Designing a minibinder against a Nitrososphaera output domain-containing protein

The target is an output domain-containing protein from Nitrososphaera.

Target sequence: MFVSLYSDTPPMESKPHRGQRRQQQAIADAILANIKEIFGWNVYDMMTRKIMENYLNNKIDIRTAIVEHPAVFERAFIGLIGPLGEKFLADVCEKVQSELDLDQSTRYSKAGDLAKYIRTASNSSSAA

Starting binder sequence: SSDESEEEEELRAARRALRLFRKIMRELVREFAEDNGGEDDDDDRIEAIERELDRAQERFAKMLLRQIRRRRRND

In silico complex, binder last:
């Protein structure tokens, strides 16, 4: 009766998300703080409710949307406030980059860039 | 000169974006007021919202002007 060990243990289960997830959440919090600061809390509450109702089916909160579905949030935000939203997000991302001391290779230039911005920023932080 | 023409286009685009932003936000405020049932106390909330929107629009205008001036400085 032999038991055991004709095969190596497989490579350990990798858990790549721990530091990246925390950094992504910090970026999301900083984005939302800048939106709230510019618009004020009454307007912010209206905007986030509208985004949740029309784009997120009231199933995901805004912070989770930025972390897990940044392209959907970006589309919702720009769709809500119009073309100014692109330039606003570029300004916000520049401030977030400074506030969190993110790598200069992390950039938001045009609509469609938010997912790449968040992914690149969370990767460069883990590389330090 | 071509730098002045680009600046004029950027200023016109910025003005259009700010006017559209104001129109969109007024519609959002109207929808919000309808959700609250249209009571008389809504005037105080609407006034607070309108002050916040004026402030946001002013901040956006300053942001856009800084971006335009930054480009012109490369002369």

Nothing here is measured: every structure and every effect on binding is a computed prediction.

Does E31F, in the binder's first helix, sacrifice binding strength?

Result: Yes, predicted strength falls steeply. The binder's Glu31 forms a salt bridge with the target's Lys50, and with phenylalanine there the complex has no reliable pose. A bulky, oily ring may be a poor match for this charged spot. The starting design remains the running best.

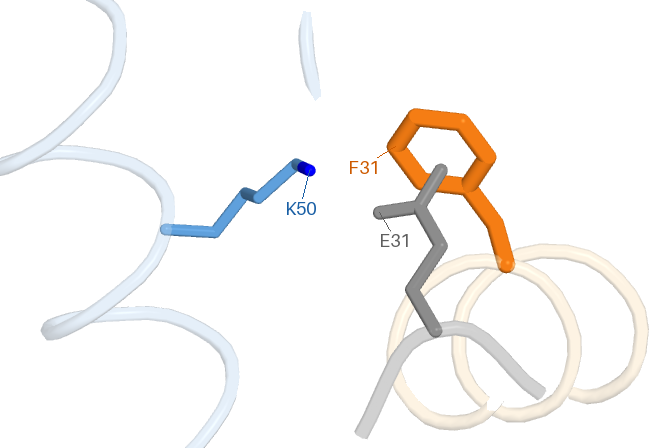
E31F beside the target's Lys50, with the old side chain in gray, the new one in orange and target residues in blue. Dashes in these pictures mark polar contacts in a single prediction; a bond that most other predictions lack is treated as absent in the text.

Can you tell whether A17L, earlier in the same helix, damages the interface?

Result: No, it is predicted to benefit binding. The binder's Ala17 touches the target's Leu84, while leucine reaches both Leu84 and Pro83. The longer side chain probably covers more of this nonpolar patch, shielding it from water. A17L is carried forward in the new running best.

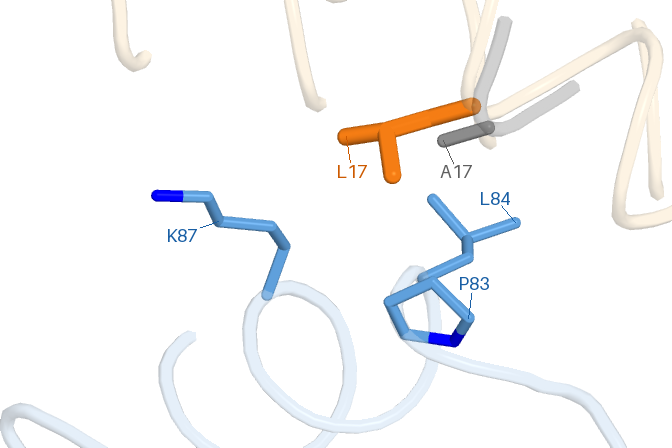
A17L with the target's Pro83, Leu84 and Lys87.

How does predicted affinity change with F60R, in the binder's second helix?

Result: It falls sharply. The binder's Phe60 sits against a hydrophobic cluster made of the target's Ile38, Phe39, Leu84 and Phe88. The arginine variant cannot be placed on the target with confidence, plausibly because burying a charge among these side chains costs too much. Phe60 stays.

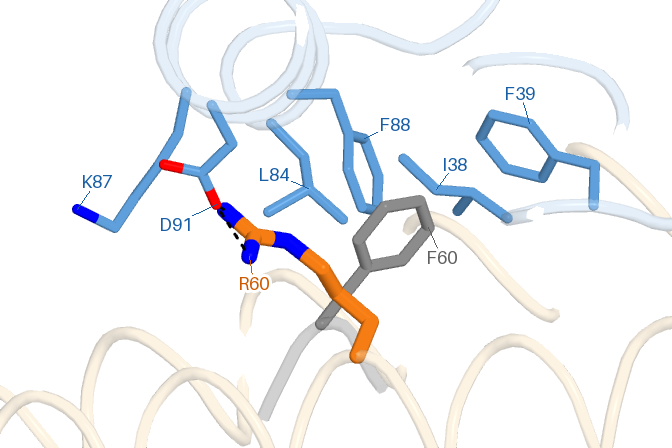
F60R with target residues including Ile38, Phe39, Leu84 and Phe88.

Does L17I give up binding strength?

Result: Yes, a great deal of predicted strength is lost. Isoleucine keeps the contact with the target's Leu84 but misses Pro83, and the binder's Met25 comes away from the target's Ile81. Isoleucine is as large and as oily as leucine, so shape is the likely cause: it branches next to the backbone, which restricts how it fits on a helix. Leu17 is retained.

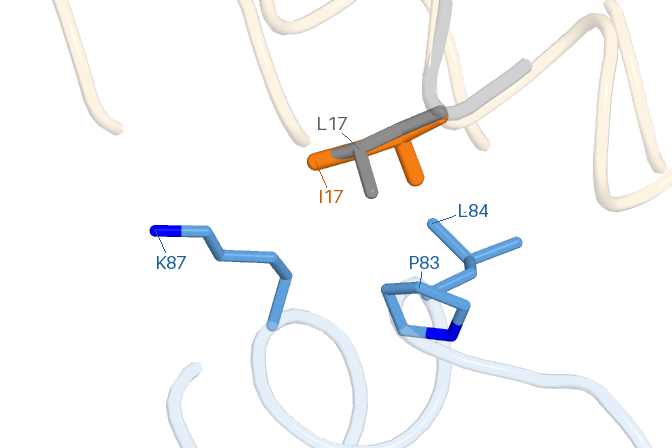
L17I with the target's Pro83, Leu84 and Lys87.

Would you expect L53G, in the second helix, to damage the interface?

Result: Yes, modelled binding suffers badly. The binder's Leu53 rests on the target's Val43, and with glycine no dependable binding arrangement emerges. Removing the side chain presumably leaves a hydrophobic gap, and glycine's flexibility may also loosen the helix. The mutation is dropped.

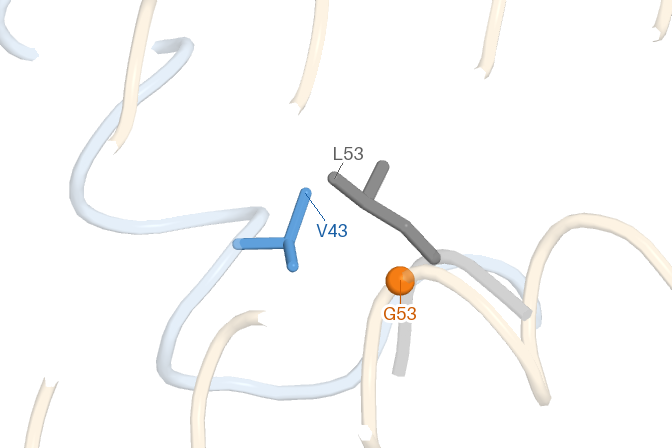
L53G beside the target's Val43.

What happens to predicted affinity with L17K?

Result: It falls. Where the binder's leucine lies against the target's Pro83 and Leu84, lysine only grazes Leu84. Its flexible chain and charged tip probably favor water over this nonpolar surface. The running best keeps Leu17.

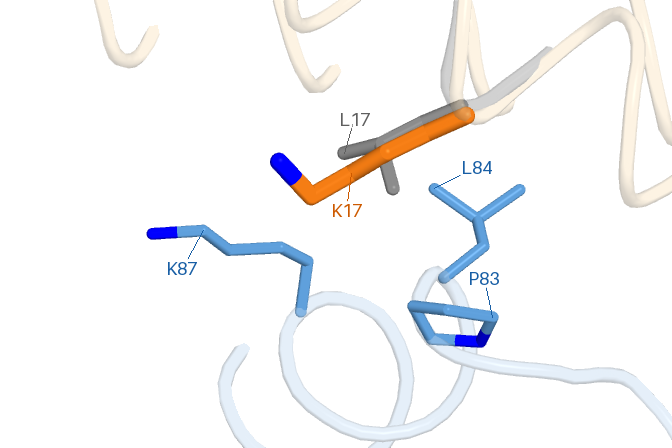
L17K with the target's Pro83, Leu84 and Lys87.

Does L53A sacrifice binding strength?

Result: Yes, predicted strength drops a long way. Alanine scarcely reaches the target's Val43, and the first helix loses contacts too: the binder's Phe21 and Met25 leave the target's Ile81, and the binder's Val29 leaves the target's Met46. Alanine is a good helix former, so missing bulk is a likelier explanation than flexibility. Leu53 stays, and it may help seat both helices.

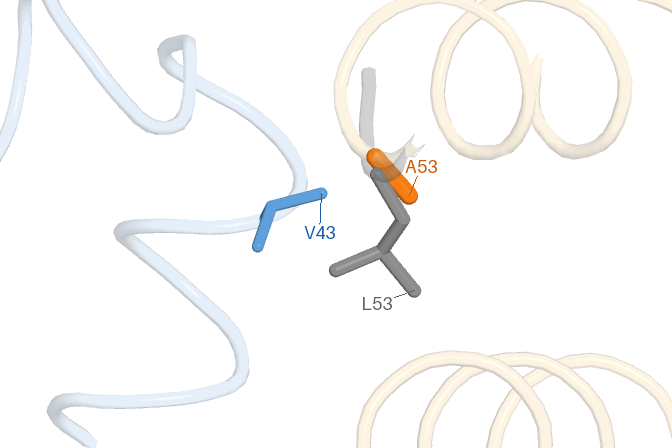
L53A beside the target's Val43.

Can you tell whether L64D, further along the second helix, harms the interface?

Result: Yes, predicted binding suffers heavily. The binder's Leu64 lies against the target's Leu84 and Lys87. Aspartate trades that packing for a salt bridge with Lys87, while the binder's Phe60 loses the target's Ile38 and the binder's Met63 loses the target's Lys87 and Phe88. The binder's Arg59 also ends up near the target's Lys95, a like charge. The new ion pair apparently cannot repay the disturbed packing, and the variant is set aside.

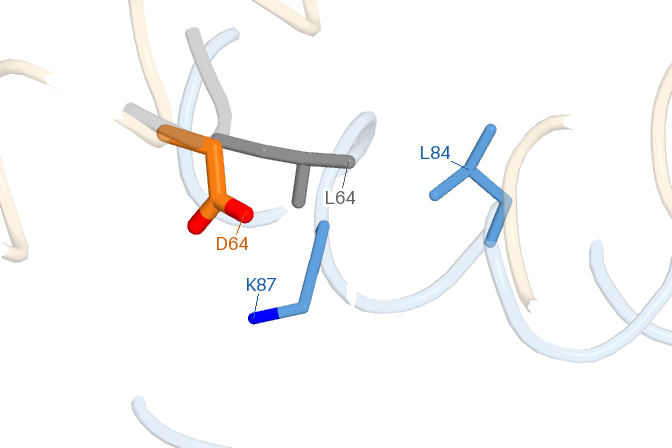
L64D with the target's Leu84 and Lys87.

How does predicted affinity respond to L18F, in the first helix?

Result: It declines. The binder's Leu18 only brushes the target's Leu84, and phenylalanine makes fuller contact. However, the binder's Leu64 loses Leu84 and the binder's Met63 loses the target's Phe88. A like-charge approach between the binder's Arg66 and the target's Lys95 also disappears, but the ring seems to win its place at its neighbors' expense. Leu18 is kept.

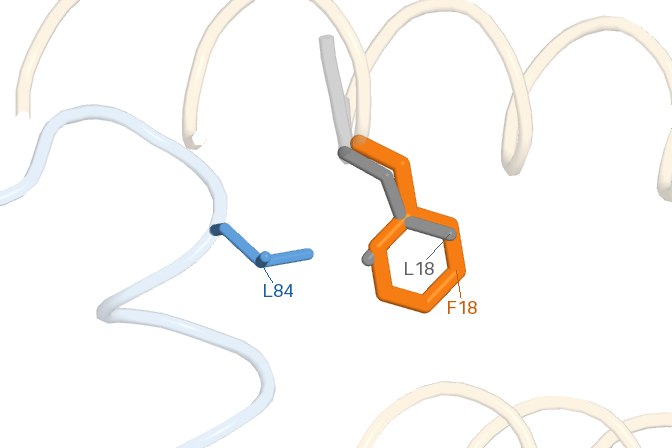
L18F beside the target's Leu84.

Does E6Q, near the binder's N-terminus, cost binding strength?

Result: No, predicted strength is preserved. Neither glutamate nor glutamine makes a lasting contact with the target here, so removing the charge probably goes unnoticed at the interface. With nothing gained, the running best is unchanged.

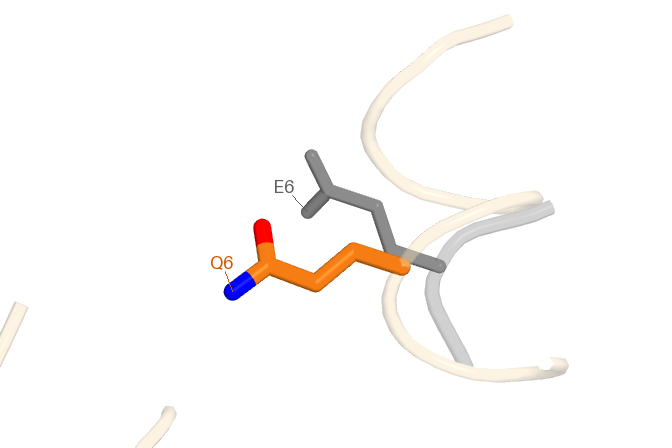
E6Q, with no target residue near enough to be drawn.

Would you expect F32Y, in the first helix, to damage the interface?

Result: No, modelled binding holds. The binder's Phe32 leans on the target's Met46, and tyrosine does the same. The ring presumably supplies the contact, with room to spare for the added hydroxyl. The mutation is not carried forward.

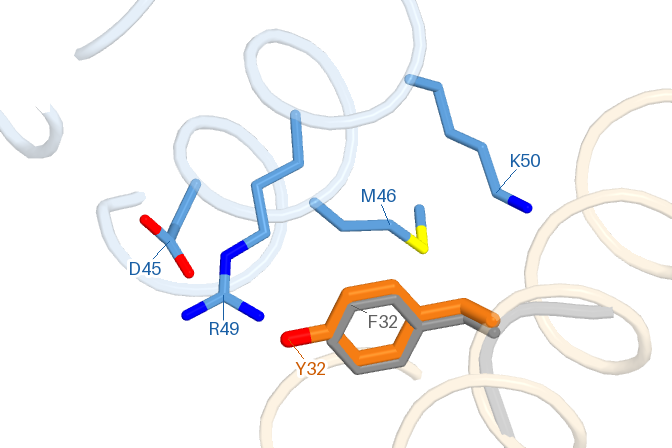
F32Y with the target's Asp45, Met46, Arg49 and Lys50.

What change in predicted affinity follows from A56I, in the second helix?

Result: It holds steady. The binder's Ala56 touches the target's Phe39, and isoleucine adds Val43. Elsewhere, the binder's Leu18 settles onto the target's Leu84, its Arg55 hydrogen-bonds to the backbone of the target's Ile38, and its Arg59 pairs with the target's Glu37. Against that, the binder's Met25, Leu28 and Leu64 lose the target's Ile81, Lys50 and Leu84, respectively. Gains and losses appear to cancel, and Ala56 stays.

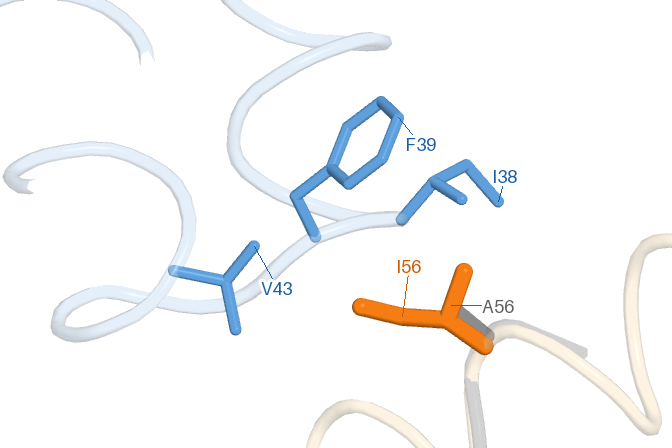
A56I with the target's Ile38, Phe39 and Val43.

Does E31D sacrifice binding strength?

Result: No, computed strength is about the same. The shorter aspartate keeps the negative charge but hardly reaches the target's Lys50, and the salt bridge goes. That bridge therefore looks dispensable, which suggests that the loss with E31F comes more from adding the ring than from breaking the ion pair. Glu31 remains in the running best.

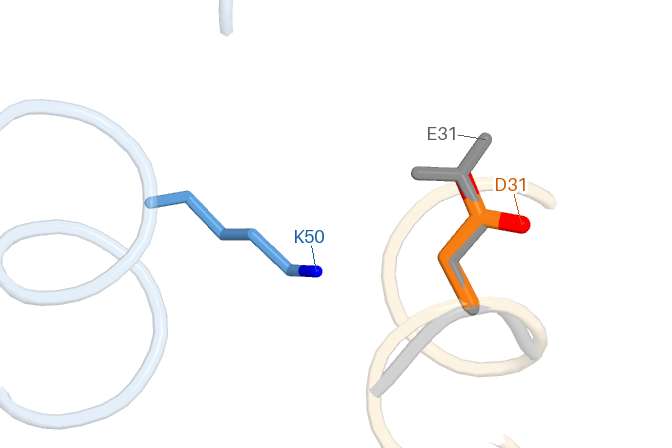
E31D beside the target's Lys50.

Can you tell whether L53S damages the interface?

Result: Yes, predicted binding is much weaker. Small, polar serine makes only glancing contact with the target's Val43, and the binder's Met25 again parts from the target's Ile81. Glycine, alanine and serine all lack leucine's hydrophobic bulk, the simplest explanation for their shared outcome. Leu53 is retained.

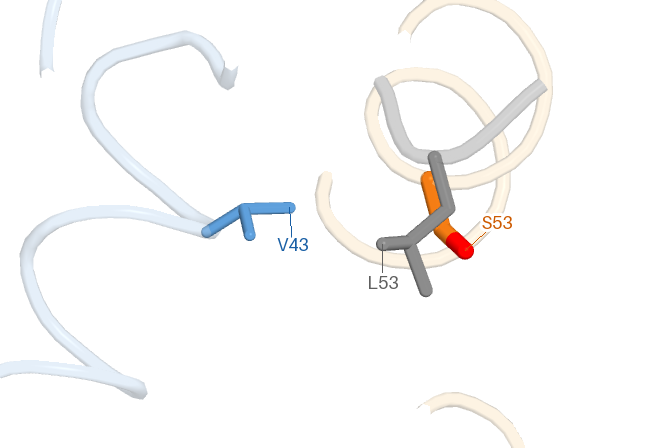
L53S beside the target's Val43.

How does predicted affinity change with R70D, near the binder's C-terminus?

Result: It barely moves. The binder's Arg70 forms a salt bridge with the target's Glu94 but also sits near the target's Arg107, a like charge. Aspartate has no persistent contact with the target. Attraction and repulsion may be lost together, or both may count for little at this edge of the interface. The running best keeps Arg70.

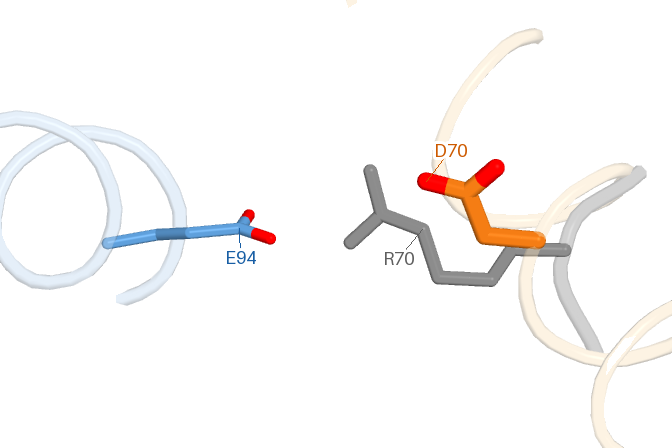
R70D beside the target's Glu94.

Does F60L give up binding strength?

Result: No, predicted strength improves. Leucine touches the same target residues as phenylalanine, namely Ile38, Phe39, Leu84 and Phe88, while the binder's Glu52 loses its packing against the target's Val43. These contacts do not explain the gain. Perhaps the smaller side chain fits more comfortably while staying nonpolar, as arginine does not. F60L joins A17L in the new running best.

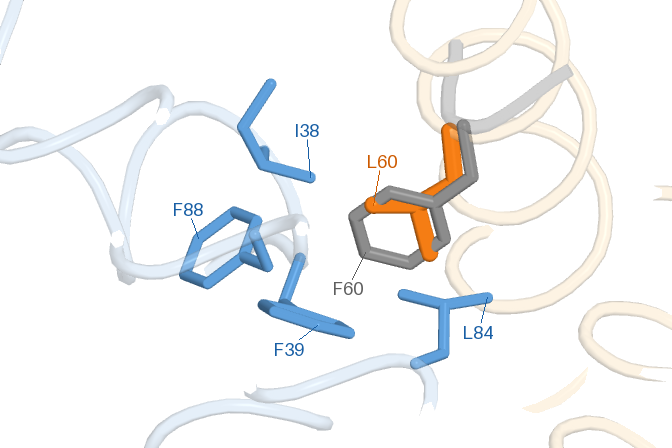
F60L with the target's Ile38, Phe39, Leu84 and Phe88.

Would you expect Q67R, in the second helix, to harm the interface?

Result: No, modelled binding holds level. The binder's Gln67 hydrogen-bonds to the backbone of the target's Lys87. Arginine instead lies against the target's Ala90 and Asp91 and forms salt bridges with Asp91 and Glu94. The charges match well, but surface ion pairs compete with water, which may be why no advantage appears. Gln67 stays.

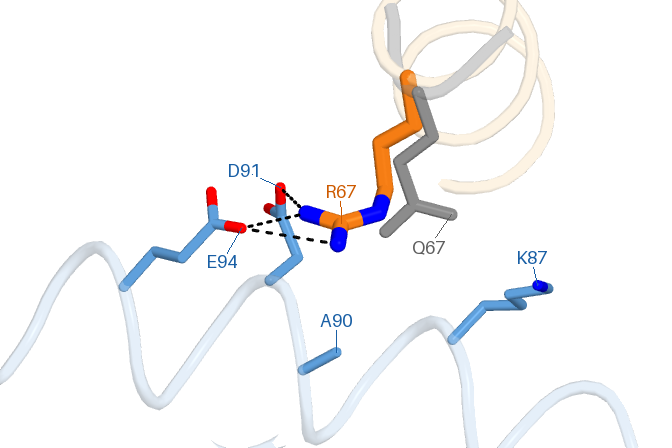
Q67R with the target's Lys87, Ala90, Asp91 and Glu94.

What happens to predicted affinity with R59K, also in the second helix?

Result: It stays about the same. The binder's Arg59 hydrogen-bonds to the backbone of the target's Glu37 and Ile38 and rests against Ile38. Lysine gives up the bond to Ile38 but keeps the rest, so either long, positive side chain seems to serve. The mutation is not adopted.

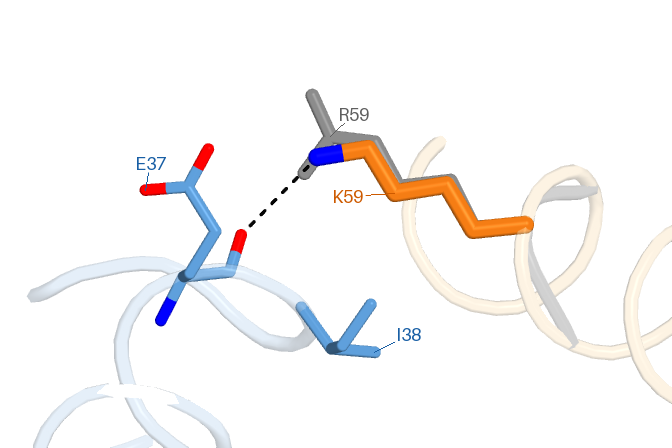
R59K with the target's Glu37 and Ile38.

Does L28A, in the first helix, sacrifice binding strength?

Result: No, predicted strength is preserved. The binder's Leu28 contacts the target's Met46, Lys50 and Leu80, whereas alanine just skims Met46 and Lys50. The contacts do not explain this tolerance, which contrasts with the same mutation at position 53. Evidently a well-packed leucine need not be an essential one. The running best is unchanged.

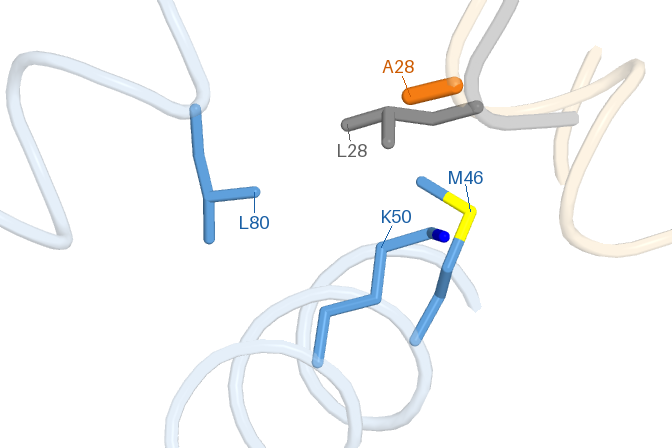
L28A with the target's Met46, Lys50 and Leu80.

The best design overall carries A17L and F60L. It is predicted to bind far better than the starting design, with a confidently modelled interface.

Final binder sequence: SSDESEEEEELRAARRLLRLFRKIMRELVREFAEDNGGEDDDDDRIEAIERELDRAQERLAKMLLRQIRRRRRND

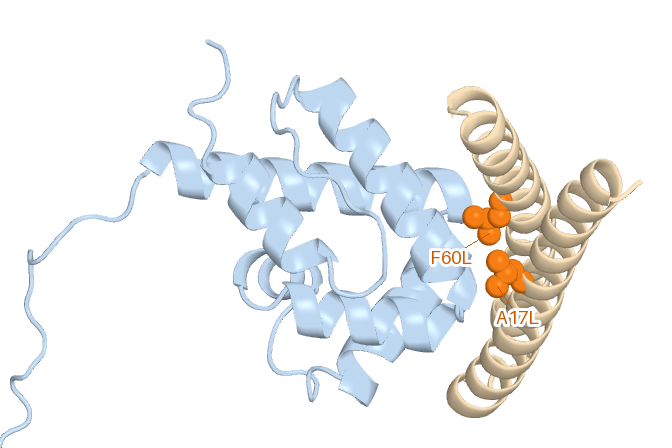
The final complex, with the target in pale blue, the binder in pale orange and the side chains changed by A17L and F60L as orange spheres.

What, then, does this target want from a binder? The predictions favor two helices laying well-fitted nonpolar side chains across its hydrophobic surface. Leucine is the best residue tried at three binder positions: 17, against the target's Pro83 and Leu84; 53, against Val43; and 60, against Ile38, Phe39, Leu84 and Phe88. Leucine also does far better than aspartate at binder position 64, beside the target's Lys87. The binder's Phe21, Ile24 and Met25 cover the target's Ile81, and its Ile49 and Glu52 meet the target around Asn42, though no variant tests these binder residues.

The predictions leave more freedom elsewhere. Binder position 28 accepts alanine, 32 either phenylalanine or tyrosine, 56 alanine or isoleucine, and 59 arginine or lysine. Salt bridges appear secondary, since losing one at binder position 31 or 70, or gaining them at 67, can leave predicted binding much as it is.

The changes to avoid, by these predictions, are a positive charge at binder position 17 or 60, a negative charge at 64, a small side chain at 53, isoleucine at 17, and phenylalanine at 18 or 31. The predictions favor a hydrophobic side chain that fills its own place while leaving its neighbors' packing intact.